Researcher: The target is a YbjN domain-containing protein from Oxalobacteraceae: MDANLFTQSETNGLQMRDVSLFDDGSGGSCTLHVQTSPFQAQVVFFFDDPSLSAFVEQLKGLENTLEGQARLGNTYEDPYIRFVGNGMGHVIVDGVLQVSGDHMQRLEFEFRTDQTALGPFIQGLLEVAESNKL

The starting binder is a nanobody, numbered sequentially along its chain: DVQLVESGGGVVQPGGSLRLSCVASGYSGIFAIMGWYRQAPGKEREKVAHITDRGYTSYADSAKGRFTISRDESKNTVYLQMNSLRPEDTAAYYCRAVTQIGAIEYWGQGTLVTVSS

Modelled complex:
Amino acid sequence: MDANLFTQSETNGLQMRDVSLFDDGSGGSCTLHVQTSPFQAQVVFFFDDPSLSAFVEQLKGLENTLEGQARLGNTYEDPYIRFVGNGMGHVIVDGVLQVSGDHMQRLEFEFRTDQTALGPFIQGLLEVAESNKL
Amino acid sequence: DVQLVESGGGVVQPGGSLRLSCVASGYSGIFAIMGWYRQAPGKEREKVAHITDRGYTSYADSAKGRFTISRDESKNTVYLQMNSLRPEDTAAYYCRAVTQIGAIEYWGQGTLVTVSS
Repeated sequence: MDANLFTQSETNGLQMRDVSLFDDGSGGSCTLHVQTSPFQAQVVFFFDDPSLSAFVEQLKGLENTLEGQARLGNTYEDPYIRFVGNGMGHVIVDGVLQVSGDHMQRLEFEFRTDQTALGPFIQGLLEVAESNKL
Repeated sequence: DVQLVESGGGVVQPGGSLRLSCVASGYSGIFAIMGWYRQAPGKEREKVAHITDRGYTSYADSAKGRFTISRDESKNTVYLQMNSLRPEDTAAYYCRAVTQIGAIEYWGQGTLVTVSS
């Protein structure tokens, strides 16, 4: 199951691939690819806050009202992705990717898109959220 | 070079048990996800179960209650305990491992499980 956010510039974008929810309801994982010129990163992204369904509802609210935000990340750790509307149709996508170990790697990113990019992304996420309700 | 080697497949009667093992070598880190997939003749490869480096699990509906995935302390070996086996569990079982950085996916060569009445 994949969810793709493509910008009109095609130099920036975000992709969630292989989205999977943990059976105990504590969160999920995906392969996250972020392209934000001049950088790109691909990592396994774990998320536990909020639920994927709640994140999708936040995205739908943002798409409908053009205001507010949607965030998917972790309660006590830095990795997250966030969508912030300005009320006028622009959406800022930002986040932090981080891998810890002997040597920490961290990417902070930000790019702009608009609400028209949200629909396809939301649609990709709905299948995962709907199957989790069963 | 990363290699995943499965073992533990075989032929069992319905109701029997098998334990699959997969040992990863050639990777200095810990895989973010390891798991098991299977492919029956004429069918698409499907997830059976996976486990993260923090121990969170996700099972296919067909596996819940009968199969248990686990990972050793080194986190380079993953197991699948299969109980109450049924003829429809007959498939080639493949190990999958995914790196944290790059999300690079590796597959084993597979081990055959046959459940025959």

How does it sit?

Modeller: All structures and binding effects here are model predictions, not experimental findings. The binder's CDR2 lies along the target loop from Ser20 to Ser26. CDR3 makes backbone hydrogen bonds to target strand residues Gln42 and Val44, while CDR1 rests against Val44 and Phe46.

Researcher: Would you rate S58M+G102A, in CDR2 and CDR3, as positive, negative or null for affinity?

Modeller: Strongly negative, by prediction. Binder Ser58 hydrogen-bonds to target Ser20 and the Leu21 backbone, and Gly102 bonds through its backbone to target Gln42. The mutant has no reliable placement, and either substitution could be responsible.

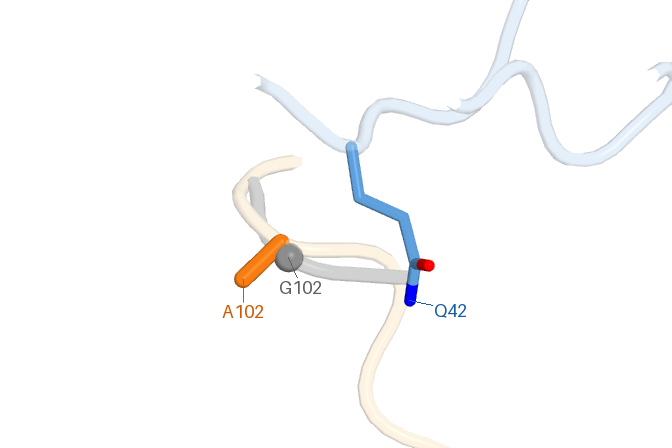
G102A beside target Gln42, with the old side chain gray, the new one orange and target residues blue. In every panel, a dashed line is a polar contact in that particular model; the text follows the consensus of the predictions, so the two can differ.

Researcher: Does T52I+G102L, in the same loops, strengthen binding?

Modeller: No, predicted binding gets much weaker. Binder Thr52 sits against target Phe22 and Phe46. Isoleucine might crowd those rings, or leucine might disturb the backbone at 102, but with no dependable pose I cannot say which.

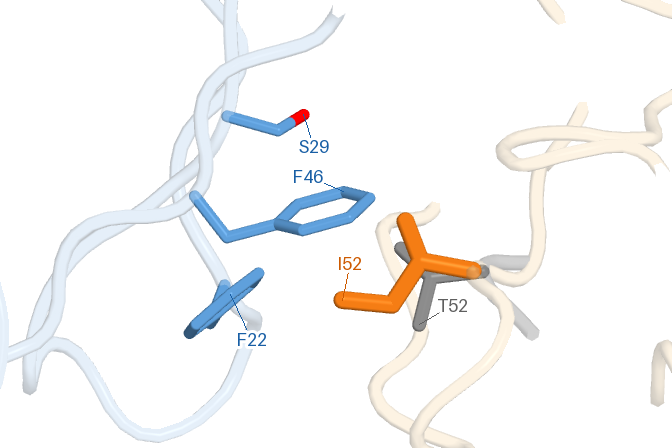
T52I with target Phe22, Ser29 and Phe46.

Researcher: Is T57I, in CDR2, deleterious?

Modeller: No, it is predicted to be neutral and is not kept. Binder residue 57 pairs backbone to backbone with target Asp23, which isoleucine does just as threonine does.

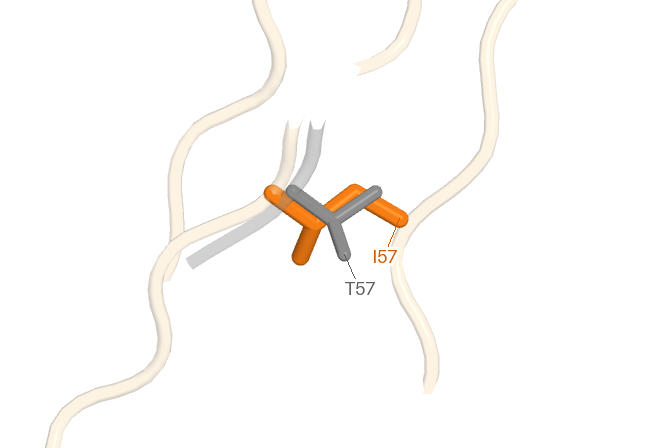
T57I, with no target residue near enough to draw.

Researcher: What follows from Q100L in CDR3?

Modeller: Decline, as modelled. Binder Gln100 bonds to the target's Val44 backbone through both its own backbone and its side chain. Leucine still touches target Val99 but loses both bonds, suggesting that the amide helps hold the loop against the strand.

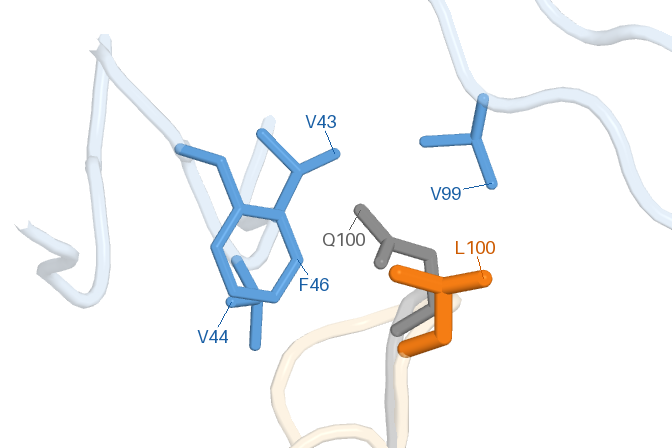
Q100L with target Val43, Val44, Phe46 and Val99.

Researcher: How do you rate T99I, next door?

Modeller: Positive, by prediction, making this mutant the best design so far. Either side chain at binder position 99 only grazes target Val44, but neighbouring Gln100 now packs against that valine. The benefit may be indirect, with isoleucine favoring an extended loop.

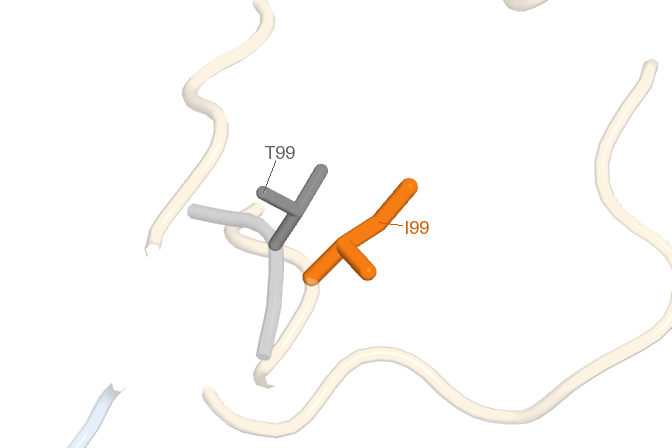
T99I, with no target residue near enough to draw.

Researcher: Does adding T57Y+I101L, in CDR2 and CDR3, strengthen binding?

Modeller: Yes, predicted binding strengthens, and both join T99I in the best design so far. Binder Tyr57 keeps the backbone bond to target Asp23 and adds packing against it. Leu101 retains isoleucine's contact with target Val99 and also reaches Gln105, while binder Ile33 gains target Phe46. Broader packing plausibly helps, though neither substitution can be credited alone.

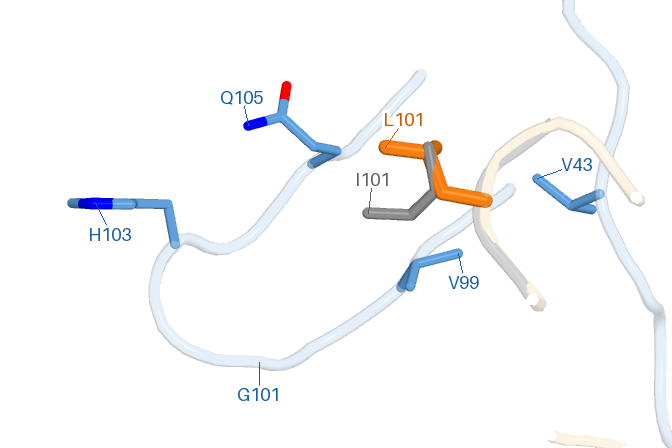
I101L with target Val43, Val99, Gly101, His103 and Gln105.

Researcher: Is S58N, in CDR2, deleterious?

Modeller: No, it is expected to be neutral, so serine stays. Asparagine keeps the bond to the target's Leu21 backbone and trades Ser20 for Asp23, apparently an even exchange.

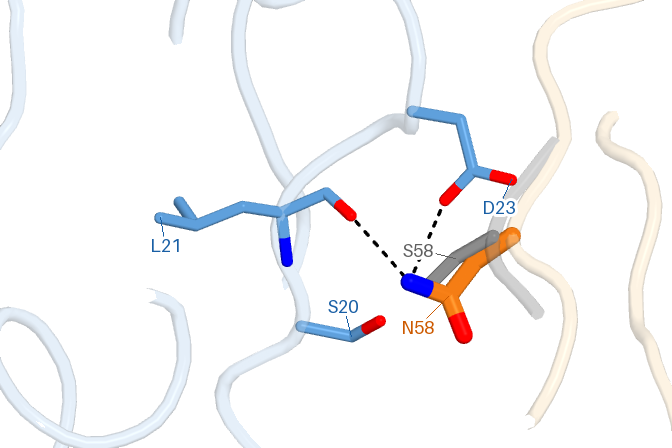
S58N with target Ser20, Leu21 and Asp23.

Researcher: What is your verdict on S58L+R96S, in CDR2 and CDR3?

Modeller: Decline, and a large predicted one, with no trustworthy pose. Leucine cannot make binder Ser58's side-chain hydrogen bonds. Binder Arg96, initially salt-bridged to target Asp18, only brushes it in the best design so far, but losing that arginine could still matter.

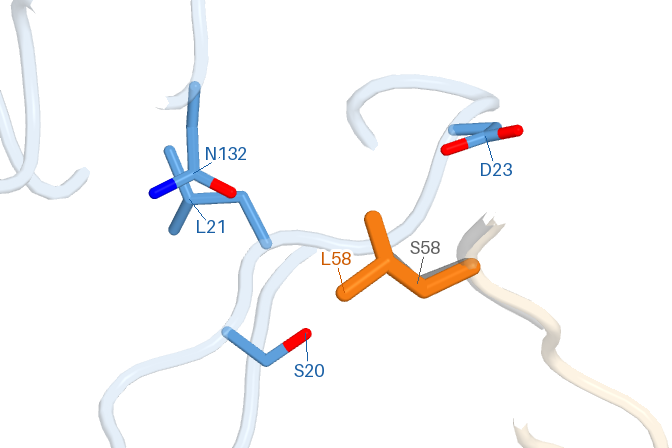
S58L laid onto the earlier design's pose, with target Ser20, Leu21, Asp23 and Asn132.

Researcher: Is G102Y, in CDR3, positive, negative or null?

Modeller: Negative, the prediction says. Tyrosine preserves glycine's backbone bonds to target Gln42, so the contacts do not explain it. Perhaps this position needs glycine's backbone freedom.

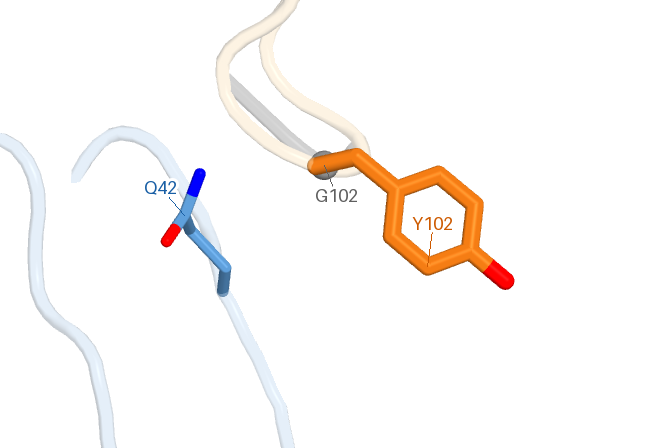
G102Y beside target Gln42.

Researcher: Does Q100L strengthen binding now that both its neighbours have changed?

Modeller: No, modelled binding gets much weaker. The binder adopts a different pose, with Leu100 against target Arg17 and His33 instead of Val44 and Val99. That fits the idea that Gln100 anchors CDR3.

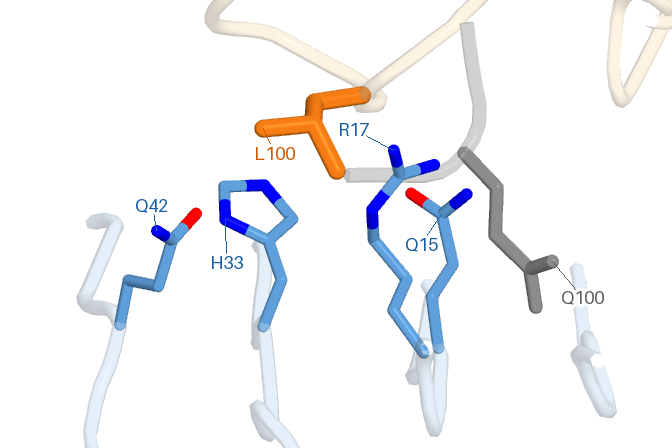
Q100L, with the old binder laid onto the new pose, near target Gln15, Arg17, His33 and Gln42.

Researcher: Is H50N+L101W, in CDR2 and CDR3, deleterious?

Modeller: No, it is neutral in the prediction, and neither is kept. Binder Trp101 adds target Ala41, Val43 and Leu97 to leucine's contacts, and Gln100 gains target Phe46. However, Asn50 loses histidine's hydrogen bond to target Ser20, and binder Ser58 lets go of target Leu21. Gains in one loop may offset losses in the other.

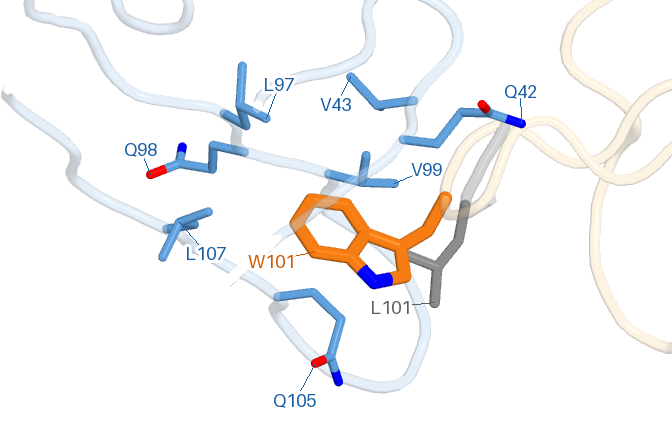
L101W with target Gln42, Val43, Leu97, Gln98, Val99, Gln105 and Leu107.

Researcher: How would you sum up H50T alone?

Modeller: A steep predicted decline. The pose changes, and binder Thr50 bonds to and rests against target Glu10 rather than Ser20. Histidine probably helps position CDR2, although the previous mutant suggests it can be spared in some settings.

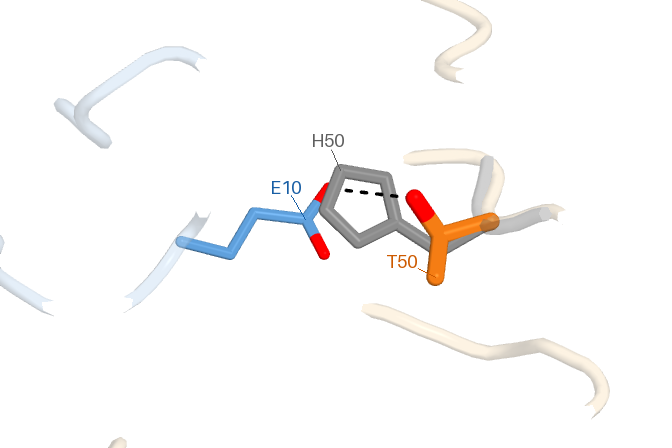
H50T, with the old binder laid onto the new pose, near target Glu10.

Researcher: What rating does S58T+I99D get, in CDR2 and CDR3?

Modeller: Strongly negative, as computed, with no convincing placement. Threonine keeps a hydroxyl at binder position 58, but its methyl might crowd the target's Ser20 and Leu21. Aspartate puts a charge near target Val44, where isoleucine helped. Their effects cannot be separated.

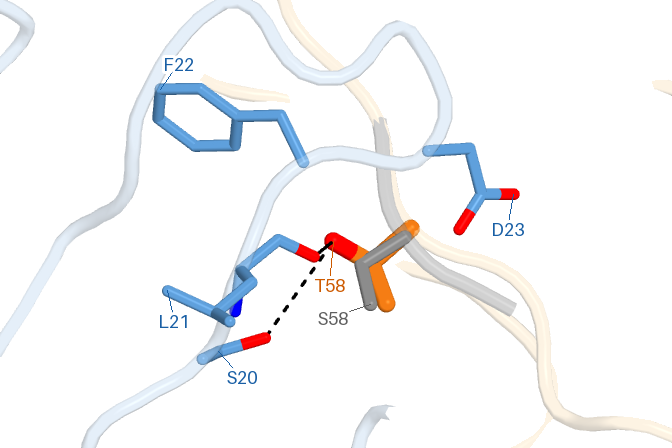
S58T with target Ser20, Leu21, Phe22 and Asp23.

Researcher: Does Y59R, in CDR2, strengthen binding?

Modeller: Yes, it is predicted to, giving a new best design so far. Binder Arg59 keeps tyrosine's backbone bond to target Asp23 and adds a salt bridge to it. Positive charge likely suits this acidic loop.

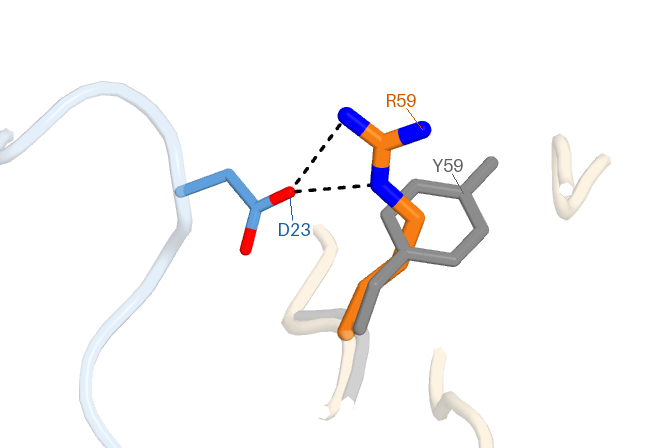
Y59R beside target Asp23.

Researcher: Is G102V, in CDR3, deleterious?

Modeller: Yes, deleterious in the prediction, so glycine stays. As with tyrosine, the backbone bonds to target Gln42 survive. The cost may come from restricting the loop, but the contacts do not show it.

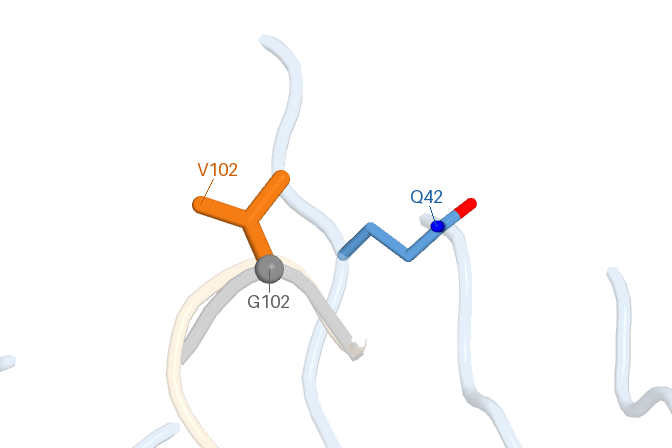
G102V beside target Gln42.

Researcher: Which design is best overall?

Modeller: The one carrying T57Y+Y59R+T99I+I101L, which has a confidently modelled interface and is predicted to bind far better than the start: DVQLVESGGGVVQPGGSLRLSCVASGYSGIFAIMGWYRQAPGKEREKVAHITDRGYYSRADSAKGRFTISRDESKNTVYLQMNSLRPEDTAAYYCRAVIQLGAIEYWGQGTLVTVSS

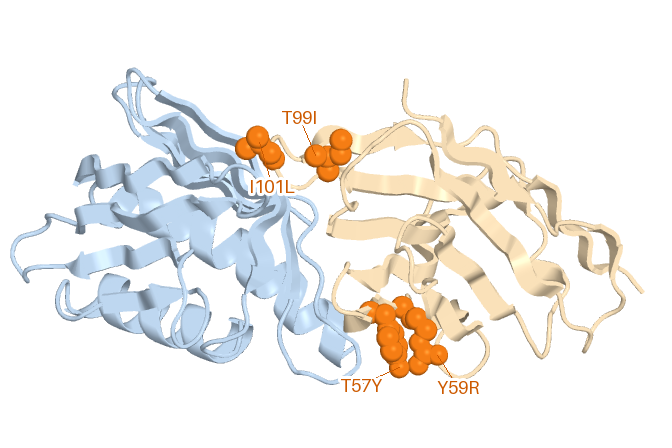
The final complex, target pale blue and binder pale orange, with side chains that differ from the start as orange spheres.

Researcher: What does this target want from a binder?

Modeller: Along the target's Ser20 to Asp23 loop, the predictions favor a small polar hydrogen-bonding residue at binder position 58, serine or asparagine, and arginine at 59 to pair with Asp23. His50 is safest retained. Binder Ala32, Ile33, Thr52 and Tyr56 cover the target's Phe22, Val44 and Phe46 between them.

Along the target's strands, they favor Gln100 for bonding to Val44 and glycine at 102 opposite Gln42, supported by Ile99. A hydrophobic residue at 101 suits target Val99, with leucine helping as a pair with Tyr57.

They argue against leucine at binder position 100, threonine at 50 and side chains at 102. Methionine, leucine or threonine at 58, isoleucine at 52, serine at 96 and aspartate at 99 are also suspect, though each fares poorly only in a double mutant and is untested alone.